# A minibinder for an ATP-cone domain

The target is an ATP-cone domain-containing protein from unclassified Candidatus Hadarchaeia.

Target sequence: MEIRVVKKSGESELFQKEKIVKACIGAGASPEVAQKIADDVAKTVRDQIPTSEIRTAVLERLRAENPALEATYLEHEKAKKKE

Starting binder: MSMEERVKRLARRVLEIAKRVEKGNYEKIKEEVKNDPEFSKVMSDKEIDRMMKLIRDYPGEYIYAIYALQYAIDFKEGEDGDPFSSPNYNLPLQ

Folding the sequences together gives this model.
């Protein structure tokens, strides 16, 4: 079974649970927490899920684990503008 | 060079950096990475700090530092800074 994500452009790409693991580790989660969040979010995805829904699901779980993790992600996101 | 090839090259360099950190000189090596244009063009100082911390805190488990590198690239290549929209560059690193 292949699940694809939909970008804001309308283009799709193969869903990769590993991107969630990377995002959580980058935000400061332990590898164990990152894998747990990725596994949990992967259970909720559906074909053609918007990437924005994946972001929301990841942020909710980061906050539930430790609000500082969500804050780190959001601060990094704010700092990373295009270019 | 394609971004895919750039990611592969940088991942190899992360492995070399991790081996140097095992021998000591963590702070010097971190500063060298921050001043290296190949890294600084794609990673902020904070992103480099996180990658280096993972190298230090998880010795012998280099995949996590490679994930920190890929995280920075995913934000750079994603639509409107959305890392989940970045192109798939899942090249083997093992």
């Amino acid at each position: 079974m292949e699940i694809r994500v939909v970008k804001k452009s309308g283009e799709s790409e193969l869903f990769q649970k590993e991107k969630i693991v990377k995002a959580c580790i980058g935000a400061g989660a332990s590898p164990e927490v990152a894998q747990k969040i990725a596994d949990d979010v992967a259970k909720t995805v559906r074909d053609q899920i918007p990437t924005s829904e994946i972001r929301t699901a990841v942020l909710e779980r980061l906050r539930a684990e430790n609000p500082a993790l969500e804050a780190t992600y959001l601060e990094h996101e704010k700092a990373k503008k295009k270019e | 060079m394609s971004m895919e090839e750039r990611v592969k090259r940088l991942a190899r360099r992360v492995l070399e950096i991790a081996k140097r950190v095992e021998k000591g000189n963590y702070e010097k090596i971190k500063e060298e990475v921050k001043n290296d244009p190949e890294f600084s063009k794609v990673m902020s100082d904070k992103e480099i700090d996180r990658m280096m911390k993972l190298i230090r805190d998880y010795p012998g488990e280099y995949i996590y530092a490679i994930y920190a590198l890929q995280y920075a690239i995913d934000f750079k290549e994603g639509e409107d800074g959305d890392p989940f929209s970045s192109p798939n560059y899942n090249l083997p690193l093992q």

Every structure and every effect on binding described here is a computational prediction, not a measurement.

## Binder helices 1 and 5

Can we make the binder mutation Lys23→Glu without losing binding? Yes, binding is predicted to hold steady. Neither side chain makes lasting contact with the target from helix 1, although binder Arg50 gains a hydrogen bond to the backbone of target Gly28. The starting binder remains the template, the best design so far, on which each candidate is built and judged.

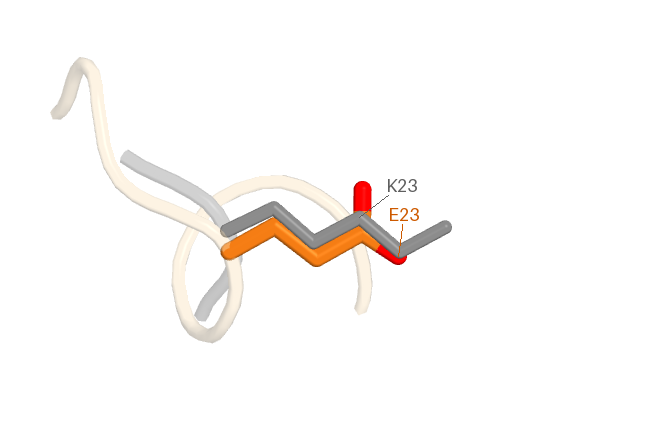
Lys23→Glu, with the old side chain gray and the new one orange; target residues, blue in close-ups, are too distant to appear. Dashes in these pictures mark polar contacts in a single prediction; a bond that most other predictions lack is treated as absent in the text.

Does binder Lys8→Glu favor binding or disfavor it? Neither, the prediction suggests. This helix 1 position also has no stable target partner before or after, so the template stays.

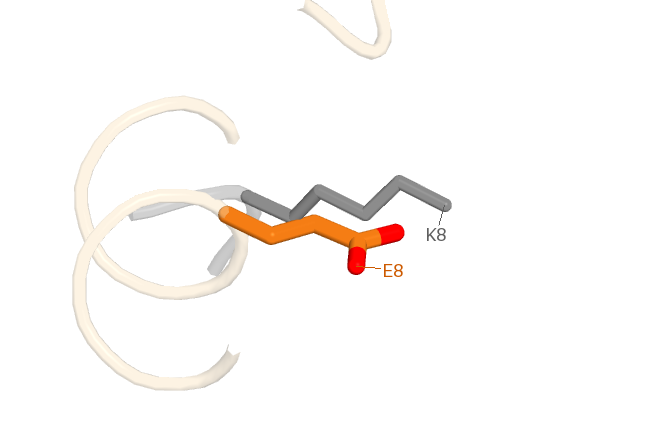
Lys8→Glu, with no target residue nearby.

If we introduce Tyr71→His and Glu79→Leu together, should the binder improve? No, expect no meaningful change. In helix 5, His71 still rests against target Gly26 and His76, but lacks the tyrosine's packing on Ala23 and hydrogen bond to His76. In the C-terminal loop, Leu79 trades contacts with target Lys7, Lys8 and Ser9 for a backbone hydrogen bond to Lys80.

The binder also shifts, with its Tyr58 reaching target Glu32 and its Glu47 leaving target His76 and Lys80. The two mutations' effects cannot be separated, and neither is kept.

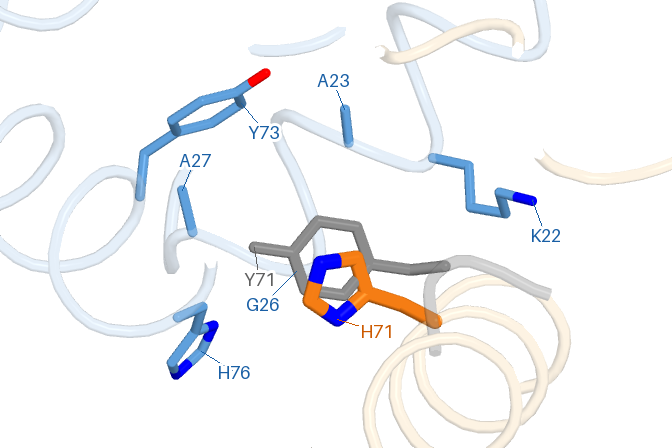
Tyr71→His near target Ala23, Gly26 and His76.

Is the binder improved by Tyr67→Arg? It appears not; predicted binding worsens, and the tyrosine stays. From helix 5, both side chains lie against target Glu18, Val21, Lys22 and Ile25, and arginine turns the hydrogen bond to Glu18 into a salt bridge. However, binder Gln70 loses its hydrogen bond to target Lys22. A flat ring probably suits this partly hydrophobic patch better than a flexible chain that brings positive charge near a lysine.

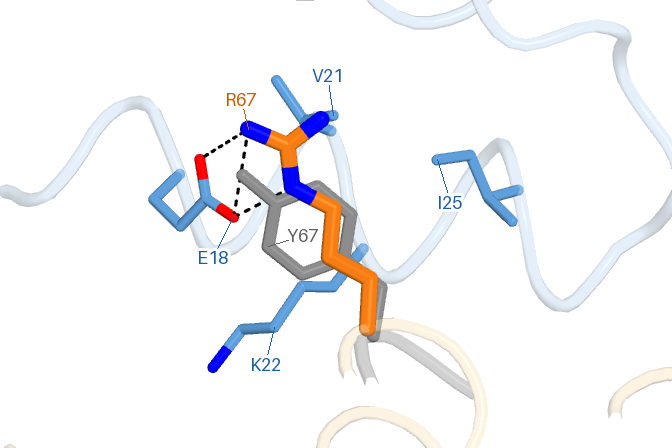
Tyr67→Arg beside target Glu18, Val21, Lys22 and Ile25.

## Helix 4 and the C-terminal loop

Is Lys46→Asn likely to make the binder stickier? No, predicted binding is about the same, and the template stands. Lys46 in helix 4 forms a salt bridge with target Glu75, whereas asparagine finds no steady partner. The bridge may be worth little because water competes for surface charges.

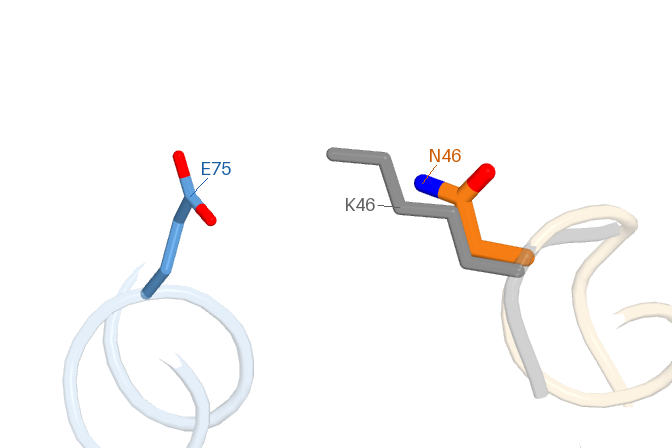
Lys46→Asn near target Glu75.

Can we make Ser86→Asn without sacrificing binding? Yes, it is expected to hold, though without a gain the serine stays. This loop position loses its side-chain hydrogen bond to target Lys19 but keeps the backbone one, which may be enough. Elsewhere, binder Tyr67 lets go of target Glu18, while binder Arg50 and Tyr58 gain hydrogen bonds.

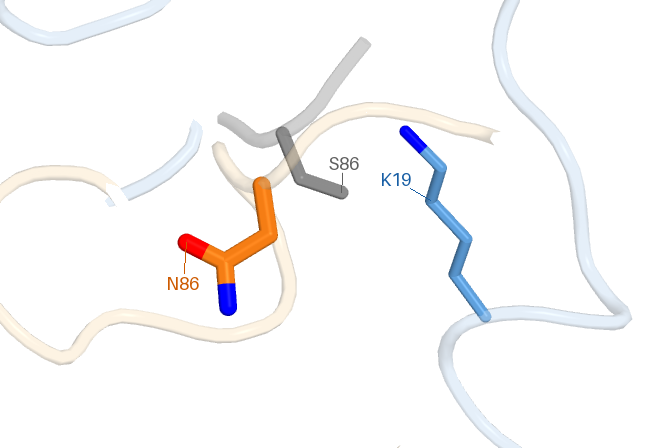
Ser86→Asn beside target Lys19.

Does Asn90→Asp help binding or hinder it? Neither, as modelled. Neither side chain holds on to the target from this part of the loop, and the mutation is set aside.

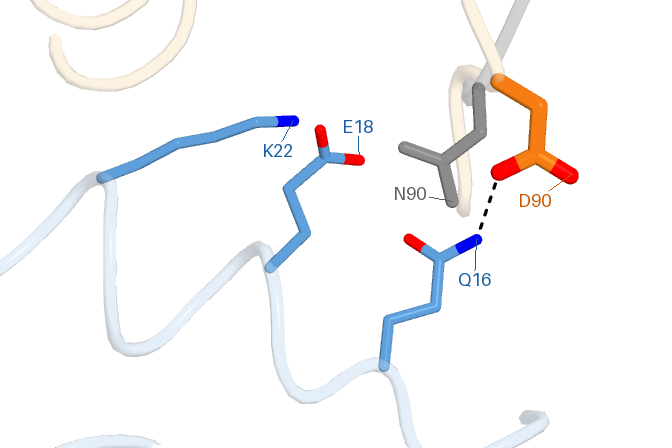
Asn90→Asp near target Gln16, Glu18 and Lys22.

Should we expect improvement from Asp49→Glu combined with Asn88→Ala? No, little change is predicted, and neither is adopted. Position 49 in helix 4 has no lasting contact either way. In the loop, Asn88 packs against target Gln16 and hydrogen-bonds to Lys19 and the Leu14 backbone, while alanine only grazes that area. Those polar contacts seem dispensable.

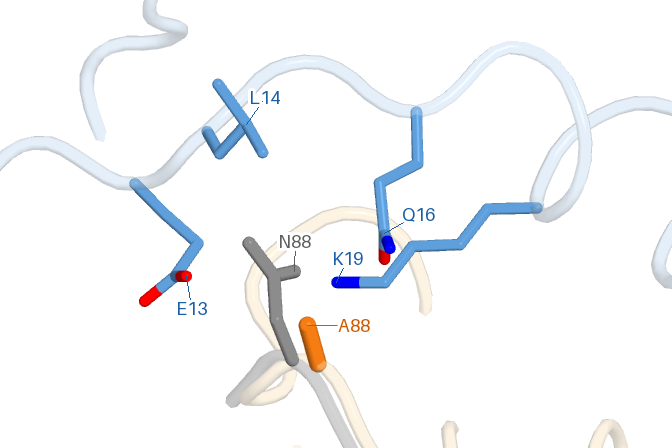
Asn88→Ala near target Glu13, Leu14, Gln16 and Lys19.

Does Phe84→Leu improve the binder? It appears not; the prediction hardly moves, and phenylalanine is retained. Its ring reaches from the loop into a pocket formed by target Lys19, Ile20, Ala23, Thr51, Ile54, Arg55 and Val58. Leucine still touches Lys19, Ile20, Ile54 and Arg55, suggesting that a smaller hydrophobic group covers enough of the pocket. Binder Glu47 also loses its salt bridge to target Lys80 at no evident net cost.

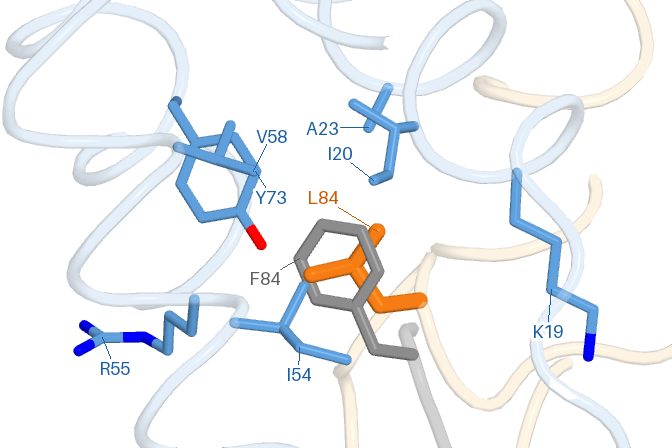
Phe84→Leu among target Lys19, Ile20, Ala23, Ile54, Arg55 and Val58.

Is Asn88→Ser likely to tighten binding? No, it is predicted to stay much the same, and so does the template. Serine replaces asparagine's contacts with a hydrogen bond to target Gln16. Together with the alanine candidate, this suggests a tolerant position.

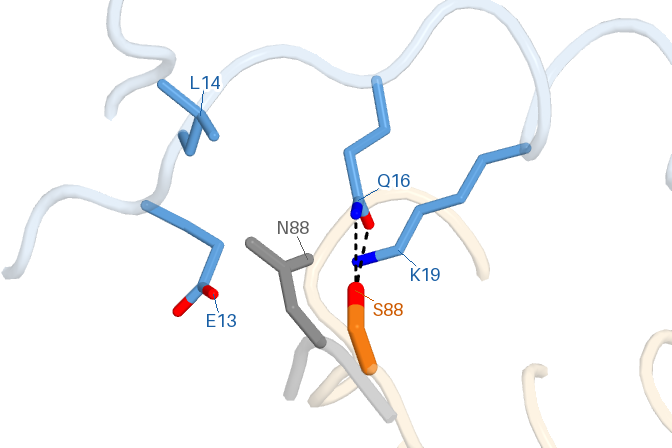
Asn88→Ser near target Leu14, Gln16 and Lys19.

## Helix surfaces in and around the interface

Can Gln70→His go in without weakening binding? Yes, binding should hold in the prediction, but the mutation is not carried forward. Histidine reproduces glutamine's packing and hydrogen bond from helix 5 to target Lys22, so either polar group seems adequate. Binder Glu79 and Ser85 lose contacts with target Lys7 without an apparent penalty.

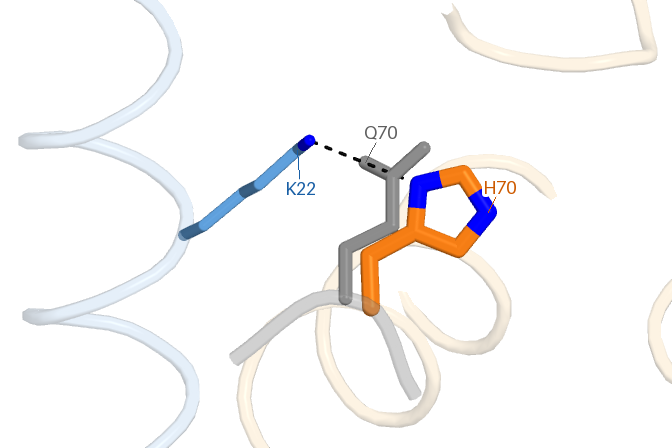
Gln70→His beside target Lys22.

Does Lys53→Glu favor binding or disfavor it? The prediction favors it, and this candidate becomes the template. Neither residue makes steady contact from helix 4. Binder Arg50 gains a hydrogen bond to the backbone of target Gly28, but that bond also appears in candidates that do not improve, so contacts alone do not explain the gain. A more negative binder may better complement the target's lysine-rich site.

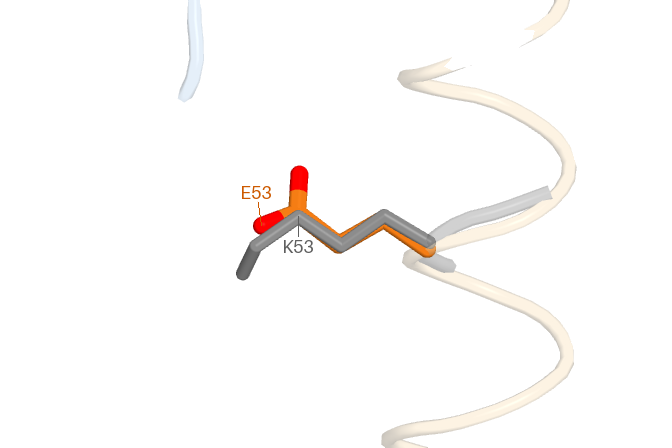
Lys53→Glu, with no target residue close enough to draw.

If we introduce Lys23→Glu now that Glu53 is present, should the binder improve? No, expect no real change. Position 23 still has no stable target partner, and the template keeps its lysine.

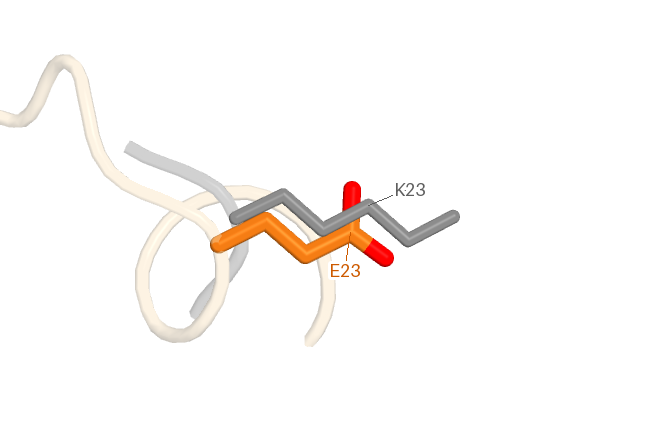
Lys23→Glu, with no target residue nearby.

Is this same template improved by binder Lys8→Glu? It appears not; predicted binding stays level. Again neither side chain engages the target, and the mutation is left out.

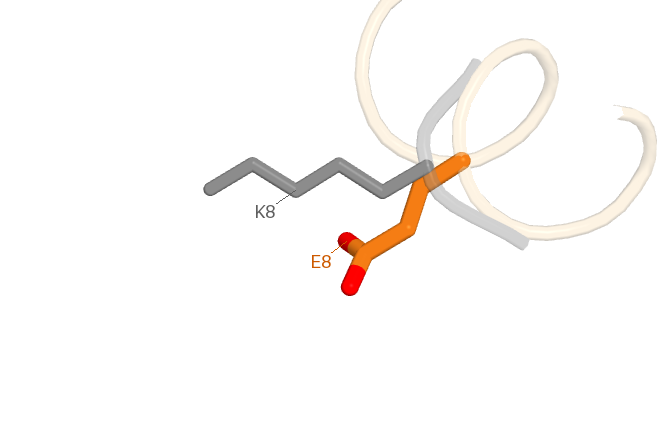
Lys8→Glu, with no target residue in range.

## The loop and the helices before it

Is Glu79→Pro likely to make the binder stickier? Yes, it is predicted to bind more tightly, and it becomes the template. Glu79 packs against target Lys7 and hydrogen-bonds to Lys8 and Ser9, but also sits near the like-charged target Glu11. Proline has no steady target contact. Around it, binder Asp74 and Asp82 form salt bridges with target Lys22 and Lys8 respectively, and binder Tyr71 gains packing against target Tyr73. Binder Glu47 releases target His76 and Lys80.

Relief of repulsion may help, but Leu79 also removes the charge and brings no gain when paired with His71. Proline's restricted backbone may additionally favor a loop shape that fits better.

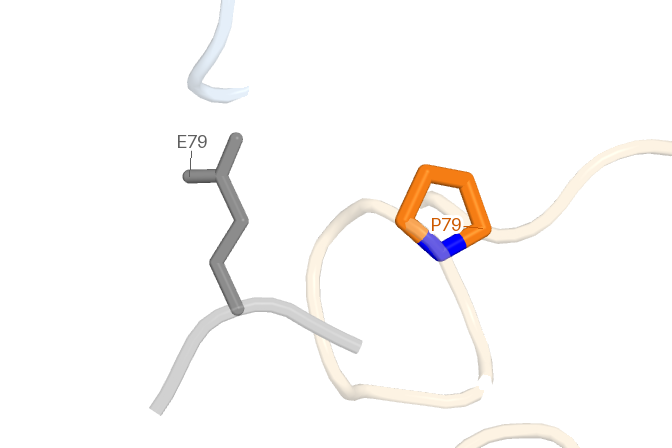
Glu79→Pro, with the old binder laid onto the new pose and no target residue close enough to draw.

Can we add binder Lys8→Glu and Lys23→Glu together without losing binding? Yes, binding is predicted to improve, and both join the template. Neither position contacts the target steadily, yet in the loop binder Ser86 gains a hydrogen bond to target Lys22 and binder Asn88 regains one to target Lys19. Each mutation alone is neutral on earlier templates, so small electrostatic effects may be adding up, or the benefit may depend on Pro79. Neither can be credited individually.

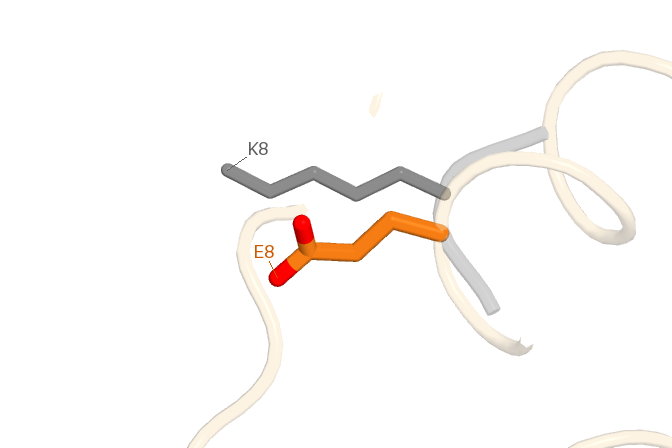
Lys8→Glu, with no target residue nearby.

Does Tyr71→Asp favor binding or disfavor it? The prediction strongly disfavors it, and the tyrosine stays. Tyr71 spans target Ala23, Gly26, Tyr73 and His76 and hydrogen-bonds to His76, whereas aspartate touches only Gly26. Binder Tyr64 also loses target Ile25, and binder Phe84 loses target Tyr73. A short, charged side chain probably leaves this site underfilled and is costly to shield from water. Histidine, tolerated alongside Leu79, preserves a ring and the packing on His76.

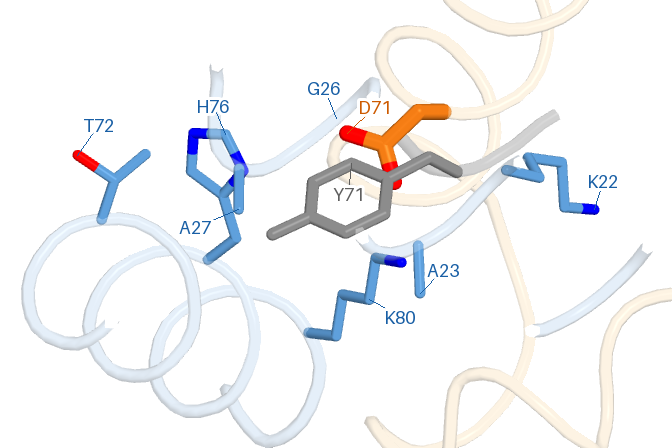
Tyr71→Asp near target Ala23, Gly26 and His76.

## What this target wants from a binder

The best design carries Lys8→Glu, Lys23→Glu, Lys53→Glu and Glu79→Pro. Its predicted binding is far better than the starting binder's, with a confidently modelled interface.

Final binder: MSMEERVERLARRVLEIAKRVEEGNYEKIKEEVKNDPEFSKVMSDKEIDRMMELIRDYPGEYIYAIYALQYAIDFKEGPDGDPFSSPNYNLPLQ

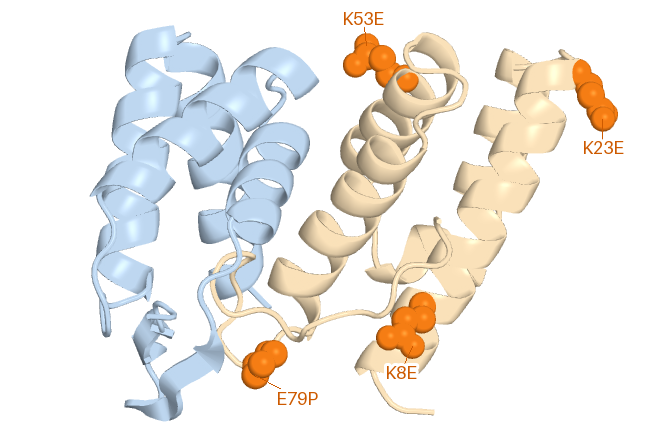
The final complex, with the target pale blue, the binder pale orange and the side chains that differ from the start as orange spheres.

The predictions favor an aromatic face on binder helix 5, with Tyr67 against target Val21, Lys22 and Ile25, and Tyr71 against target Ala23, Gly26, Tyr73 and His76. Binder Phe84 occupies the pocket around target Ile20 and Ile54, where leucine is tolerated on the starting design. Binder Tyr58, Tyr64 and Phe75 add packing, and Arg50 hydrogen-bonds to the target backbone around Gly28, though none of these is tested by mutation.

Around this core, target Lys19 and Lys22 take polar or acidic partners such as binder Asp74, Ser86 and Asn88. The exact side chain seems to matter little at binder positions 46, 70, 86, 88 and 90 among those tried. The predicted gains come from residues that end up without steady target contact: proline at 79, glutamate at 53, and glutamates at 8 and 23 together.

Above all, the predictions argue against trading the central tyrosines for charged residues. Arg67 is worse despite its new salt bridge, and Asp71 is far worse, so added negative charge appears to belong outside the aromatic contact patch.